Residue swaps in a minibinder against oomycete VPS25

The target is VPS25, a subunit of the ESCRT-II complex, from Oomycota. The binder is a 76-residue helical miniprotein. All structures here are computed, and so is every judgment of whether a swap strengthens, weakens or preserves binding; nothing is measured.

Target sequence: MGPTKEFTFPEYFDFPPFFTIQPVRATREKQLGLWKQLILDYHHAKEVSIFNPQTSPVFENSKISRKMKSEGRTTIIEFLIQCGNAMWEDISQTRCRVMWKKPTEWAVELYDFVKDRGMLGEIYTVYELYAGEETLGSQFHGMEPWILRDALKILEQHGKAMLIFGATCQEDGVKFIAVD

Starting design: MDEKRKRRLLRQVKALTVEDLIRLARKRFEQRAKEKGGKDPEDDDEEFEEAIKVLTQLLKKRRELRKEFQKALRKQ

Predicted complex (target, then binder):
Amino acid sequence: MGPTKEFTFPEYFDFPPFFTIQPVRATREKQLGLWKQLILDYHHAKEVSIFNPQTSPVFENSKISRKMKSEGRTTIIEFLIQCGNAMWEDISQTRCRVMWKKPTEWAVELYDFVKDRGMLGEIYTVYELYAGEETLGSQFHGMEPWILRDALKILEQHGKAMLIFGATCQEDGVKFIAVD
Amino acid sequence: MDEKRKRRLLRQVKALTVEDLIRLARKRFEQRAKEKGGKDPEDDDEEFEEAIKVLTQLLKKRRELRKEFQKALRKQ
């Protein structure tokens, strides 16, 4: 497990217009990209993947007396979801999951891990990947099952795994395949 | 046909075995028994039903791969 890094807010967090969704499209697209990167870096550094956007301190800068209003927070979260970096875990939209790595990045890291641990050629359940002894002390132990499923689908697309989907993600079967 | 794609498909066709199915069915059955707070995995019918589900999933997966392999051969 890597150490938790101290988080330093970027210089643009002190720029007051950053806290108002910008009306000019080109400026807004850049602003949303900066908010995306900030939210991903913040939650990665805090090692917290779930948060409530309406109460989160990430949207507030008391040093300059600014905060993103609720409607702006929603706009930013919708942008993260569109990019594949967030999802809602509840219908009431109070639990937003942040995914600071893309599924393709998780797939590469997962395959490297299973190769290093000698796990090729055996069948596992997704439950074993996030809760089993094989992954103790790794970033995969305790991982949400659907994040693993998305990474595994990518490995299957590249011929590095074969999946058999179960009734739930945790019952999915996977066999990791050695490649040349 | 692209030789890289052909090799990938052949590896995948060969990847899952009947032994893998049996192991997976057993793992799923044991997981469910744990979740019920009991461990009366006594019912042979339940284990058999799980094995049939896994076999069905494998046959469906093999059919999908066979179709993909046949498409790859046709593009030659």
């Amino acid at each position: 497990m890597g150490p938790t890094k101290e988080f330093t807010f970027p210089e643009y967090f002190d720029f007051p217009p950053f806290f108002t969704i910008q009306p000019v499209r080109a400026t807004r697209e850049k602003q949303l990209g900066l908010w995306k990167q900030l939210i991903l870096d913040y939650h990665h550094a805090k090692e917290v993947s779930i948060f409530n956007p309406q109460t989160s301190p990430v949207f507030e800068n008391s040093k300059i007396s600014r905060k993103m209003k609720s409607e702006g927070r929603t706009t930013i979260i919708e942008f993260l979801i569109q990019c594949g970096n967030a999802m809602w875990e509840d219908i009431s939209q109070t639990r937003c999951r942040v995914m600071w790595k893309k599924p393709t990045e998780w797939a590469v890291e997962l395959y490297d891990f299973v190769k290093d641990r000698g796990m090729l050629g055996e069948i596992y359940t997704v439950y074993e990947l996030y809760a089993g002894e094989e992954t103790l002390g790794s970033q995969f132990h305790g991982m949400e099952p659907w994040i693993l499923r998305d990474a595994l689908k990518i490995l299957e697309q590249h011929g590095k795994a074969m999946l058999i989907f179960g009734a739930t993600c945790q019952e999915d079967g996977v066999k990791f395949i050695a490649v040349d | 046909m692209d030789e890289k794609r052909k090799r990938r498909l052949l590896r995948q066709v060969k990847a899952l075995t009947v032994e893998d199915l049996i192991r997976l069915a057993r793992k799923r059955f044991e997981q469910r028994a744990k979740e019920k707070g009991g461990k009366d995995p006594e019912d042979d019918d339940e284990e058999f039903e799980e094995a049939i589900k896994v076999l069905t999933q494998l046959l469906k997966k093999r059919r999908e791969l066979r179709k993909e392999f046949q498409k790859a051969l046709r593009k030659q």

Below, residues numbered above 100 are the target's and the rest are the binder's. The starting design lies across a target strand carrying Met162 and Ile164. From helix 1, Gln12 hydrogen-bonds to the target backbone. Ala15 and Leu16, in the following loop, rest on Met162 and its neighbors. Helix 2 lays Leu24 against Ile123 and Ile164, and forms salt bridges from Asp20 to Lys175, Lys27 to Glu128 and Arg32 to Glu171. Helix 3 meets the strand through Gln57, Lys61 and Leu65.

Round 1. Relative to the starting design, Gln12 to Leu is predicted to bind worse. The glutamine in helix 1 hydrogen-bonds to the backbone of the target's Glu156 and Ala161 and touches Gly159 and Met162. Leucine has no polar side-chain atoms and keeps only Met162. The binder's Arg8 shifts to pair with Glu156, apparently without making up the loss.

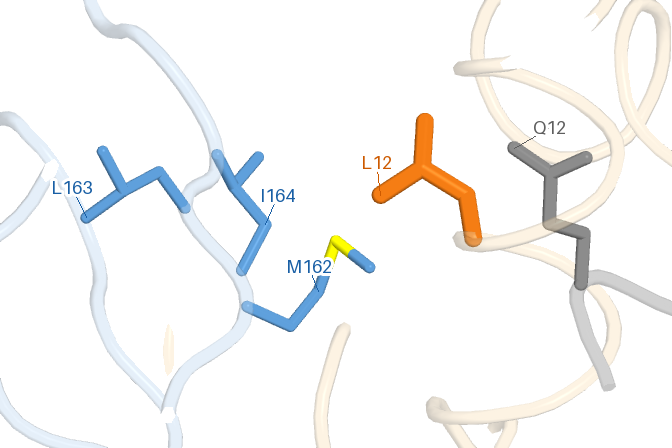
Gln12 to Leu near target Met162, Leu163 and Ile164, with the old binder laid onto the new pose; in close-ups the old side chain is gray, the new one orange and the target blue. These views use one predicted model apiece and draw its polar contacts as dashes; the text follows the consensus of the predictions, so the two can differ.

Round 2. As far as predicted binding goes, Arg23 to Lys, Gln57 to Glu and Leu73 to Glu are together about neutral. In helix 2, Lys23 keeps the contact with the target's Ile123 and adds a salt bridge to Glu122. In helix 3, Glu57 stays against Ile164 but loses the hydrogen bond to the Phe165 backbone. Position 73 has no lasting target contact either way. A gain and a loss may cancel, and the starting design stays.

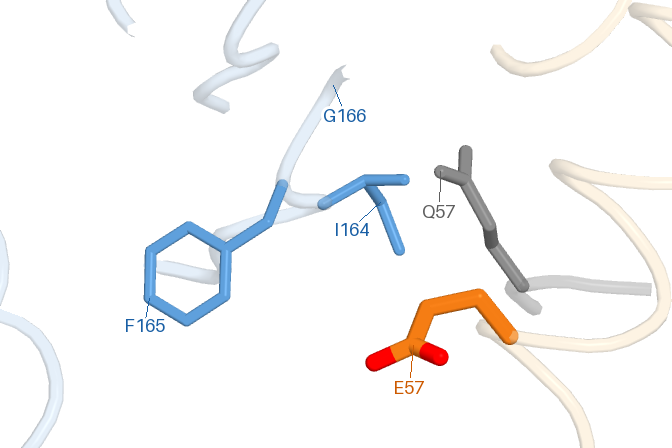
Gln57 to Glu beside target Ile164, Phe165 and Gly166.

Round 3. Modeling suggests that with Arg32 to Gln and Gln57 to Glu, the binder loses affinity. The variant cannot be placed reliably, so its contacts are unknown. Neutral glutamine cannot replace the salt bridge from Arg32, in helix 2, to the target's Glu171. Since Glu57 is tolerated in round 2, suspicion falls on position 32, though that swap is not isolated.

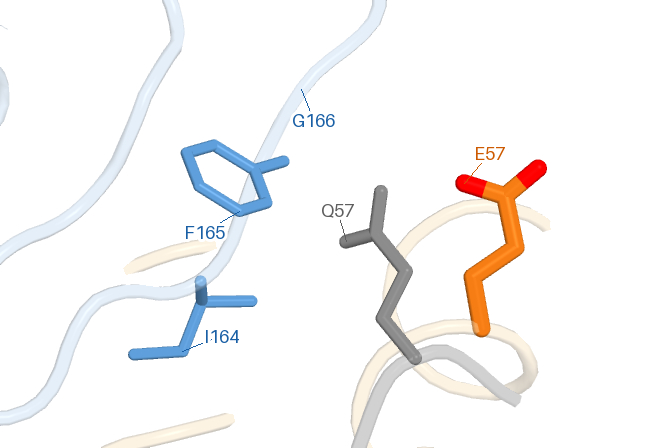
Gln57 to Glu, with target Ile164, Phe165 and Gly166.

Round 4. Gln12 to Leu and Glu47 to Phe on the binder leave predicted binding roughly flat, and neither is kept. Leu12 again gives up the backbone hydrogen bonds, this time touching both Gly159 and Met162. Position 47, in helix 3, stays clear of the target before and after. The contacts do not explain why this pair fares better than Leu12 alone.

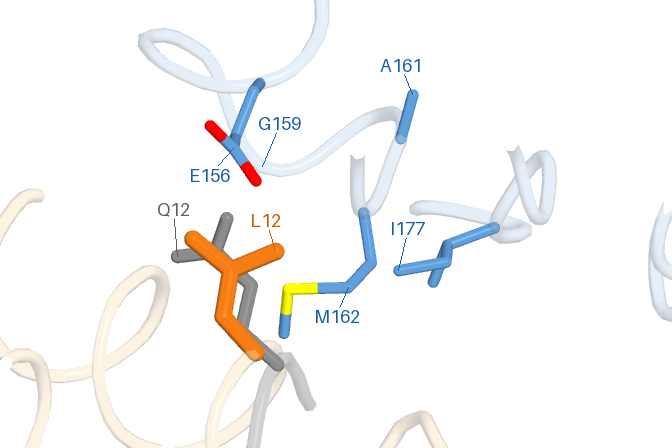
Gln12 to Leu among target Glu156, Gly159, Ala161, Met162 and Ile177.

Round 5. Toward this target, Gln12 to Arg is computed to be strongly unfavorable, and no dependable pose emerges. Arginine can donate hydrogen bonds, but it is longer and charged, so it probably cannot meet the backbone of Glu156 and Ala161 as glutamine's compact amide does.

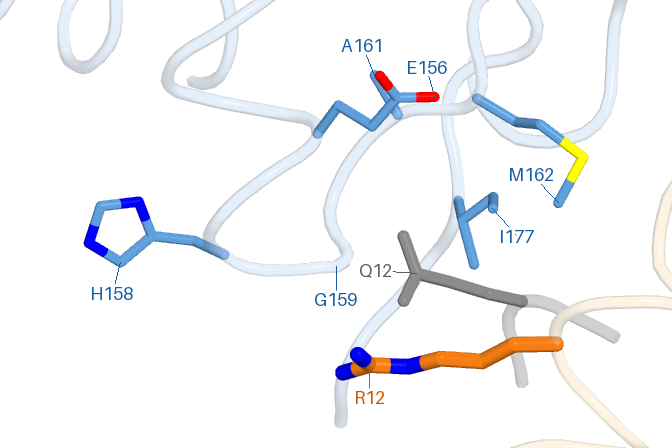
Gln12 to Arg, with target Glu156, His158, Gly159, Ala161, Met162 and Ile177.

Round 6. Compared with the best design so far, still the starting one, Ala15 to Ser is expected to bind worse. This loop residue keeps its backbone hydrogen bond to the target's Lys175 and its contact with Ile177, but leaves Met162. Gln12 also slips off Met162, and Gln57 loses its bond to Phe165. A hydroxyl likely suits this greasy spot less well than a plain methyl.

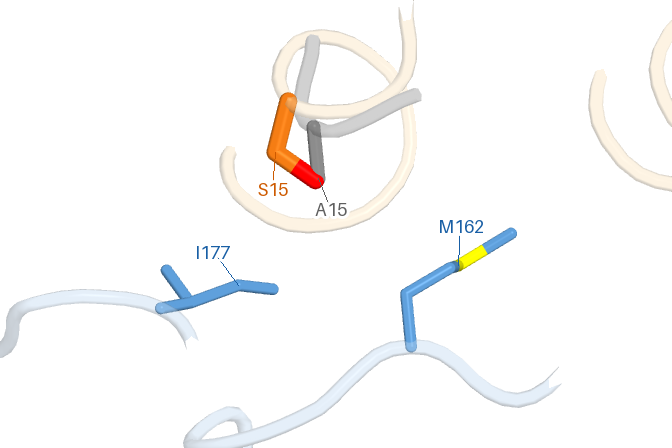
Ala15 to Ser next to target Met162 and Ile177.

Round 7. For predicted binding, Leu16 to Thr with Asp20 to Lys is highly detrimental. The model finds no convincing placement. Leu16 normally covers the target's Met162, Ile164 and Lys175, and threonine is smaller and more polar. Lys20, in helix 2, would put a positive charge where aspartate pairs with Lys175. Either swap could be responsible.

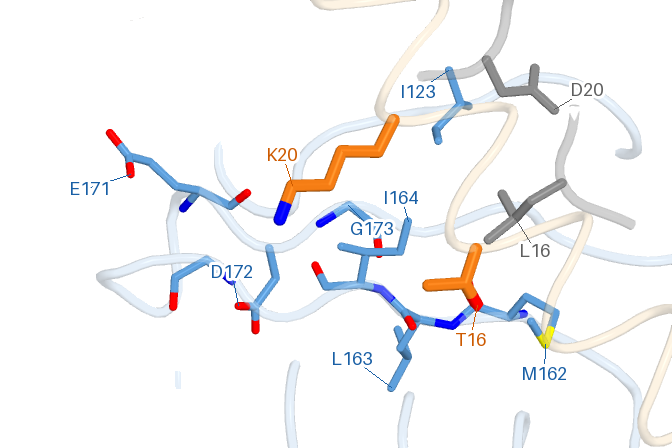
Leu16 to Thr and Asp20 to Lys, laid onto the earlier design's pose, with target residues including Ile123, Met162 and Ile164.

Round 8. Modeling suggests that with Gln31 to Tyr, Gly38 to Leu and Leu58 to Val, the binder gains affinity. In helix 2, Gln31 touches only the target's Tyr127, whereas the broad tyrosine ring also reaches Gln170 and Glu171. In helix 3, Val58 meets Ile164, which the leucine does not steadily do. Loop position 38 remains off the interface. Elsewhere, Arg11 pairs with Asp180 and Arg28 bonds to the Phe165 backbone. Wider packing plausibly helps, but no single swap can be credited. All three carry forward.

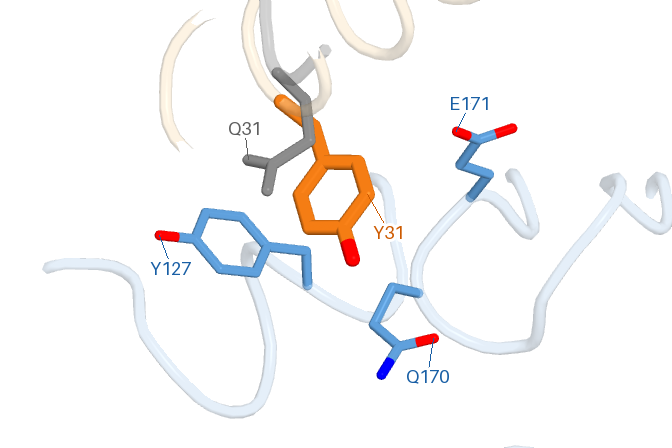
Gln31 to Tyr beside target Tyr127, Gln170 and Glu171.

Round 9. Leu65 to Gln on the binder takes predicted binding down against the round 8 design. Both side chains reach the target's Met162 from helix 3, but a polar amide is probably a poorer partner for methionine than leucine is. The salt bridge from Arg11 to Asp180 also disappears.

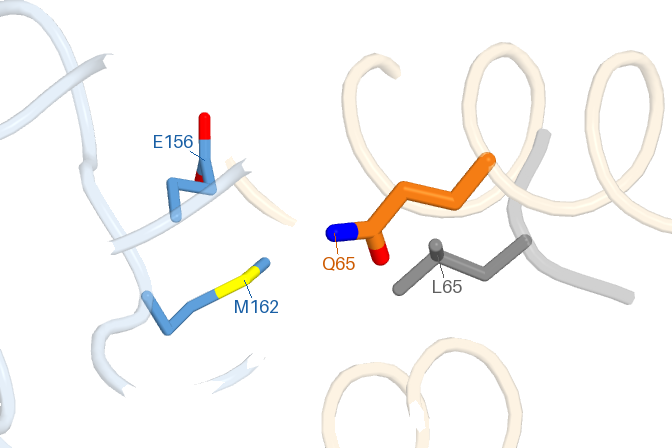
Gln65 in place of Leu65, near target Glu156 and Met162.

Round 10. Gln12 to Trp with Arg32 to Trp is computed to be very unfavorable. No trustworthy complex results. A bulky ring replaces the amide that bonds to the target backbone, and another replaces the charge that pairs with Glu171. The two effects cannot be separated here.

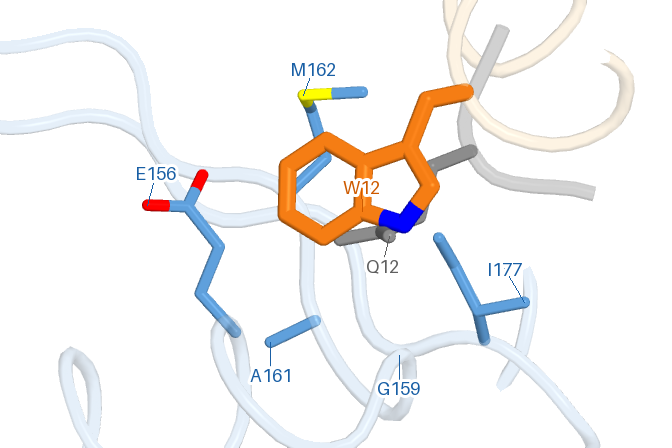
Gln12 to Trp among target Glu156, Gly159, Ala161, Met162 and Ile177.

Round 11. Relative to the best design so far, Lys14 to Ser is predicted to bind better, and it is kept. Neither side chain at this helix 1 position holds a contact with the target. Gln12 picks up Ile177 and Lys61 picks up Leu163, while Arg8 eases off His158 and Leu65 off Met162. The effect seems indirect, and these small shifts do not clearly account for it.

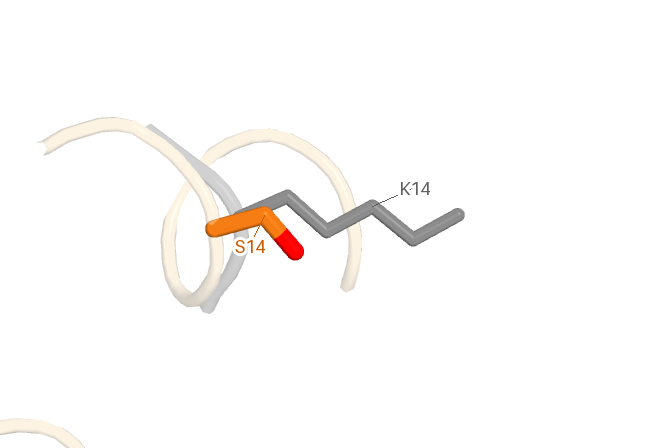
Lys14 to Ser, with no target residue close enough to draw.

Round 12. As far as modeled binding goes, Leu16 to Ile with Gln57 to Glu is beneficial, and both carry forward. Ile16 covers the same Met162, Ile164 and Lys175 with a differently branched hydrophobic shape. Glu57 stays on Ile164 without the Phe165 hydrogen bond. Leu65 returns to Met162, while Arg11 loses Asp180 and Lys61 loses Leu163. Isoleucine may fit the patch better, but the contacts do not show which swap helps.

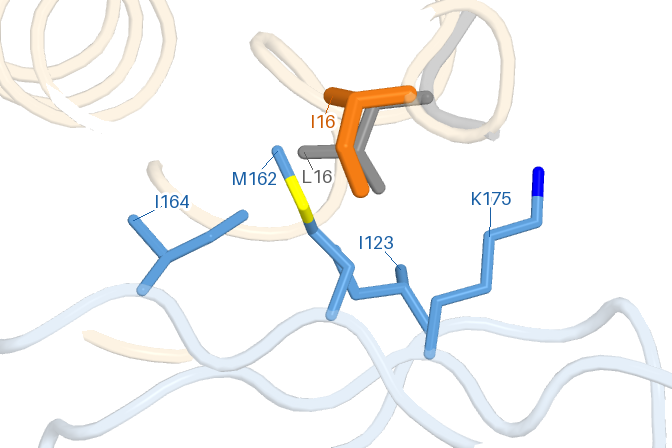
Leu16 to Ile against target Ile123, Met162, Ile164 and Lys175.

Round 13. Modeling suggests that Gln12 to Leu, now made on the round 12 design, costs affinity. Leucine retains only the target's Gly159, losing Ile177 and the hydrogen bonds to Glu156 and Ala161. Leu65 also leaves Met162. A new bond from Arg8 to the Gln157 backbone does not appear to compensate.

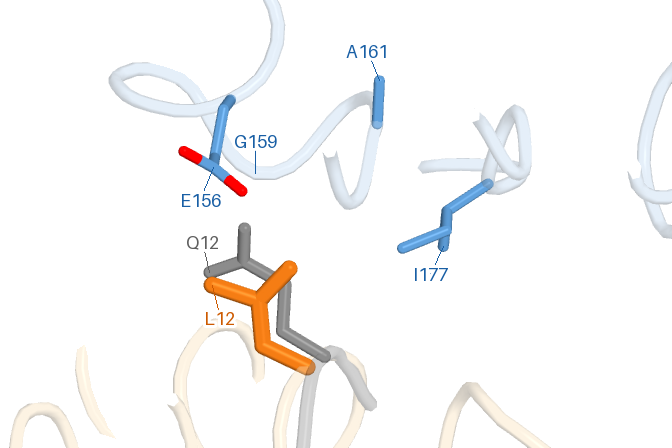
Gln12 to Leu, with target Glu156, Gly159, Ala161 and Ile177.

Round 14. Leu55 to Ala on the binder leaves predicted binding about level, and it is not kept. This helix 3 position has no persistent target contact with either side chain, which fits the result. The only addition is Arg8 touching the target's Val179.

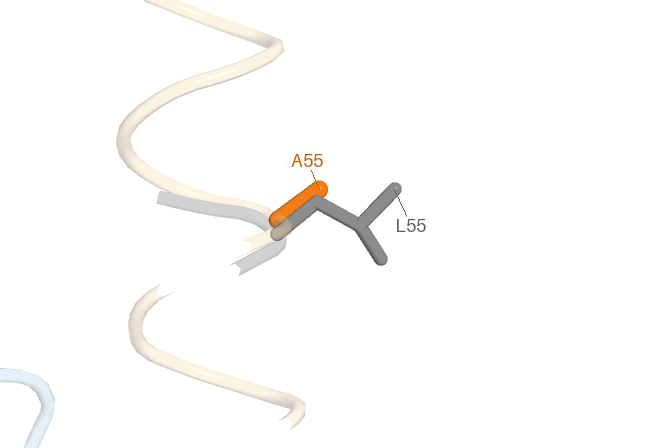
Leu55 to Ala, with no target residue near enough to show.

Round 15. Met1 to Ser with Gln12 to Leu is computed to be unfavorable. The binder's first residue stays off the target. Leu12 settles against Met162 and Ile177, but again without the backbone hydrogen bonds. Arg23 gains a salt bridge to Glu122, and Leu65 loses Met162. Even with hydrophobic neighbors, leucine seems to offer no advantage here.

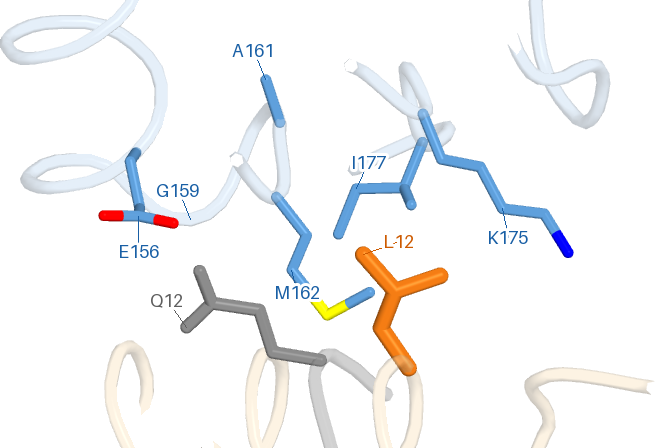
Gln12 to Leu amid target Glu156, Gly159, Ala161, Met162, Lys175 and Ile177.

Round 16. Against the best design so far, Gln12 to Leu with Lys34 to His is expected to bind far worse. Leu12 holds only the target's Gly159, and position 34 in helix 2 merely grazes Tyr127 either way. In helix 3, Lys61 no longer lies against Glu156 and Leu65 leaves Met162, although Ala15 gains Met162 and Arg23 pairs with Glu122. Why the drop is larger than in round 13 is unclear.

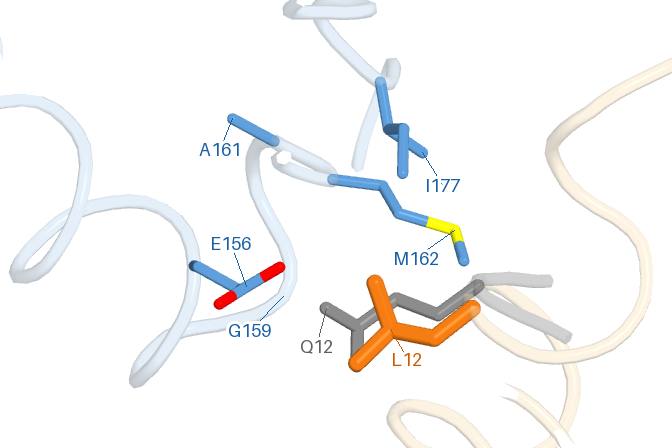
Gln12 to Leu near target Glu156, Gly159, Ala161, Met162 and Ile177.

Round 17. For predicted binding, Ala15 to Leu, Ile16 to Lys and Arg32 to Glu are together severely detrimental. The variant has no credible pose. Leu15 may crowd the target's Ile177, Lys16 would bring a charge onto Met162 and Ile164 beside Lys175, and Glu32 would face the like-charged Glu171. Any of these could contribute.

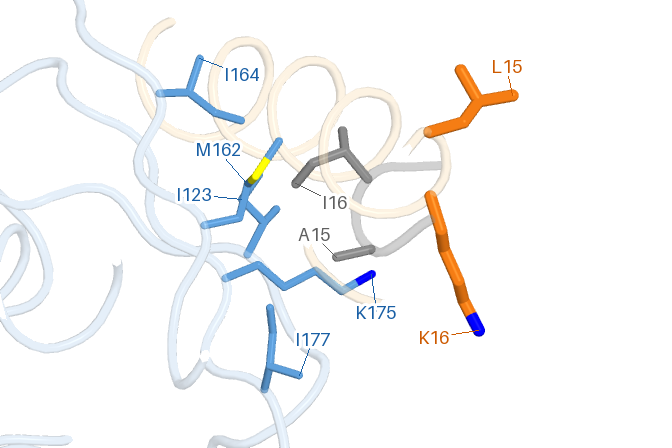
Ile16 to Lys and Ala15 to Leu, laid onto the earlier design's pose, with target Ile123, Met162, Ile164, Lys175 and Ile177.

The best design overall comes from round 12 and carries Lys14 to Ser, Leu16 to Ile, Gln31 to Tyr, Gly38 to Leu, Gln57 to Glu and Leu58 to Val. It is predicted to bind far better than the starting design, with a confidently modeled interface.

Final design: MDEKRKRRLLRQVSAITVEDLIRLARKRFEYRAKEKGLKDPEDDDEEFEEAIKVLTEVLKKRRELRKEFQKALRKQ

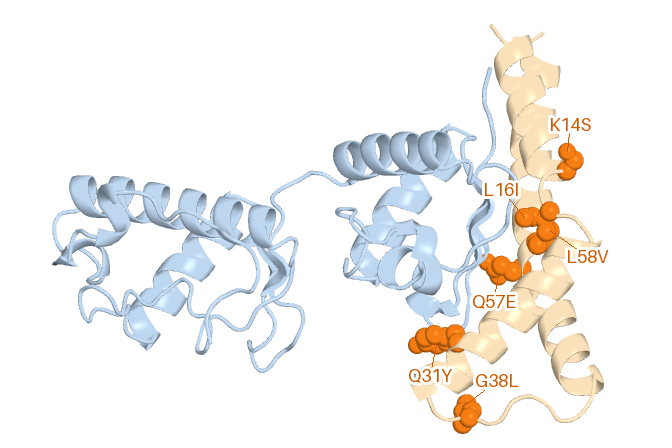
The final complex, with the target pale blue, the binder pale orange and the side chains that differ from the start as orange spheres.

The predictions favor a binder that covers the target's Ile123, Met162, Ile164 and Ile177 with nonpolar side chains: alanine at 15, isoleucine or leucine at 16, and leucine at 24 and 65. Tyr31 against Tyr127 and Val58 against Ile164 extend the packing, though their benefit is seen only within a group of swaps. Position 12 favors glutamine, whose amide bonds to the backbone of Glu156 and Ala161. Leucine there at best breaks even, and the variants with arginine or tryptophan fare far worse.

Around this center, the favored designs keep complementary charges: Asp20 to Lys175, Lys27 to Glu128, Arg32 to Glu171 and Lys61 to Glu156. None of these pairs is tested alone, but every variant that replaces Asp20 or Arg32 has weaker predicted binding. Positions 55 and 57 appear more forgiving. The predictions argue against polar or charged side chains at 15, 16 and 65, against bulk at 12, and against removing or reversing the charges that face Lys175 and Glu171.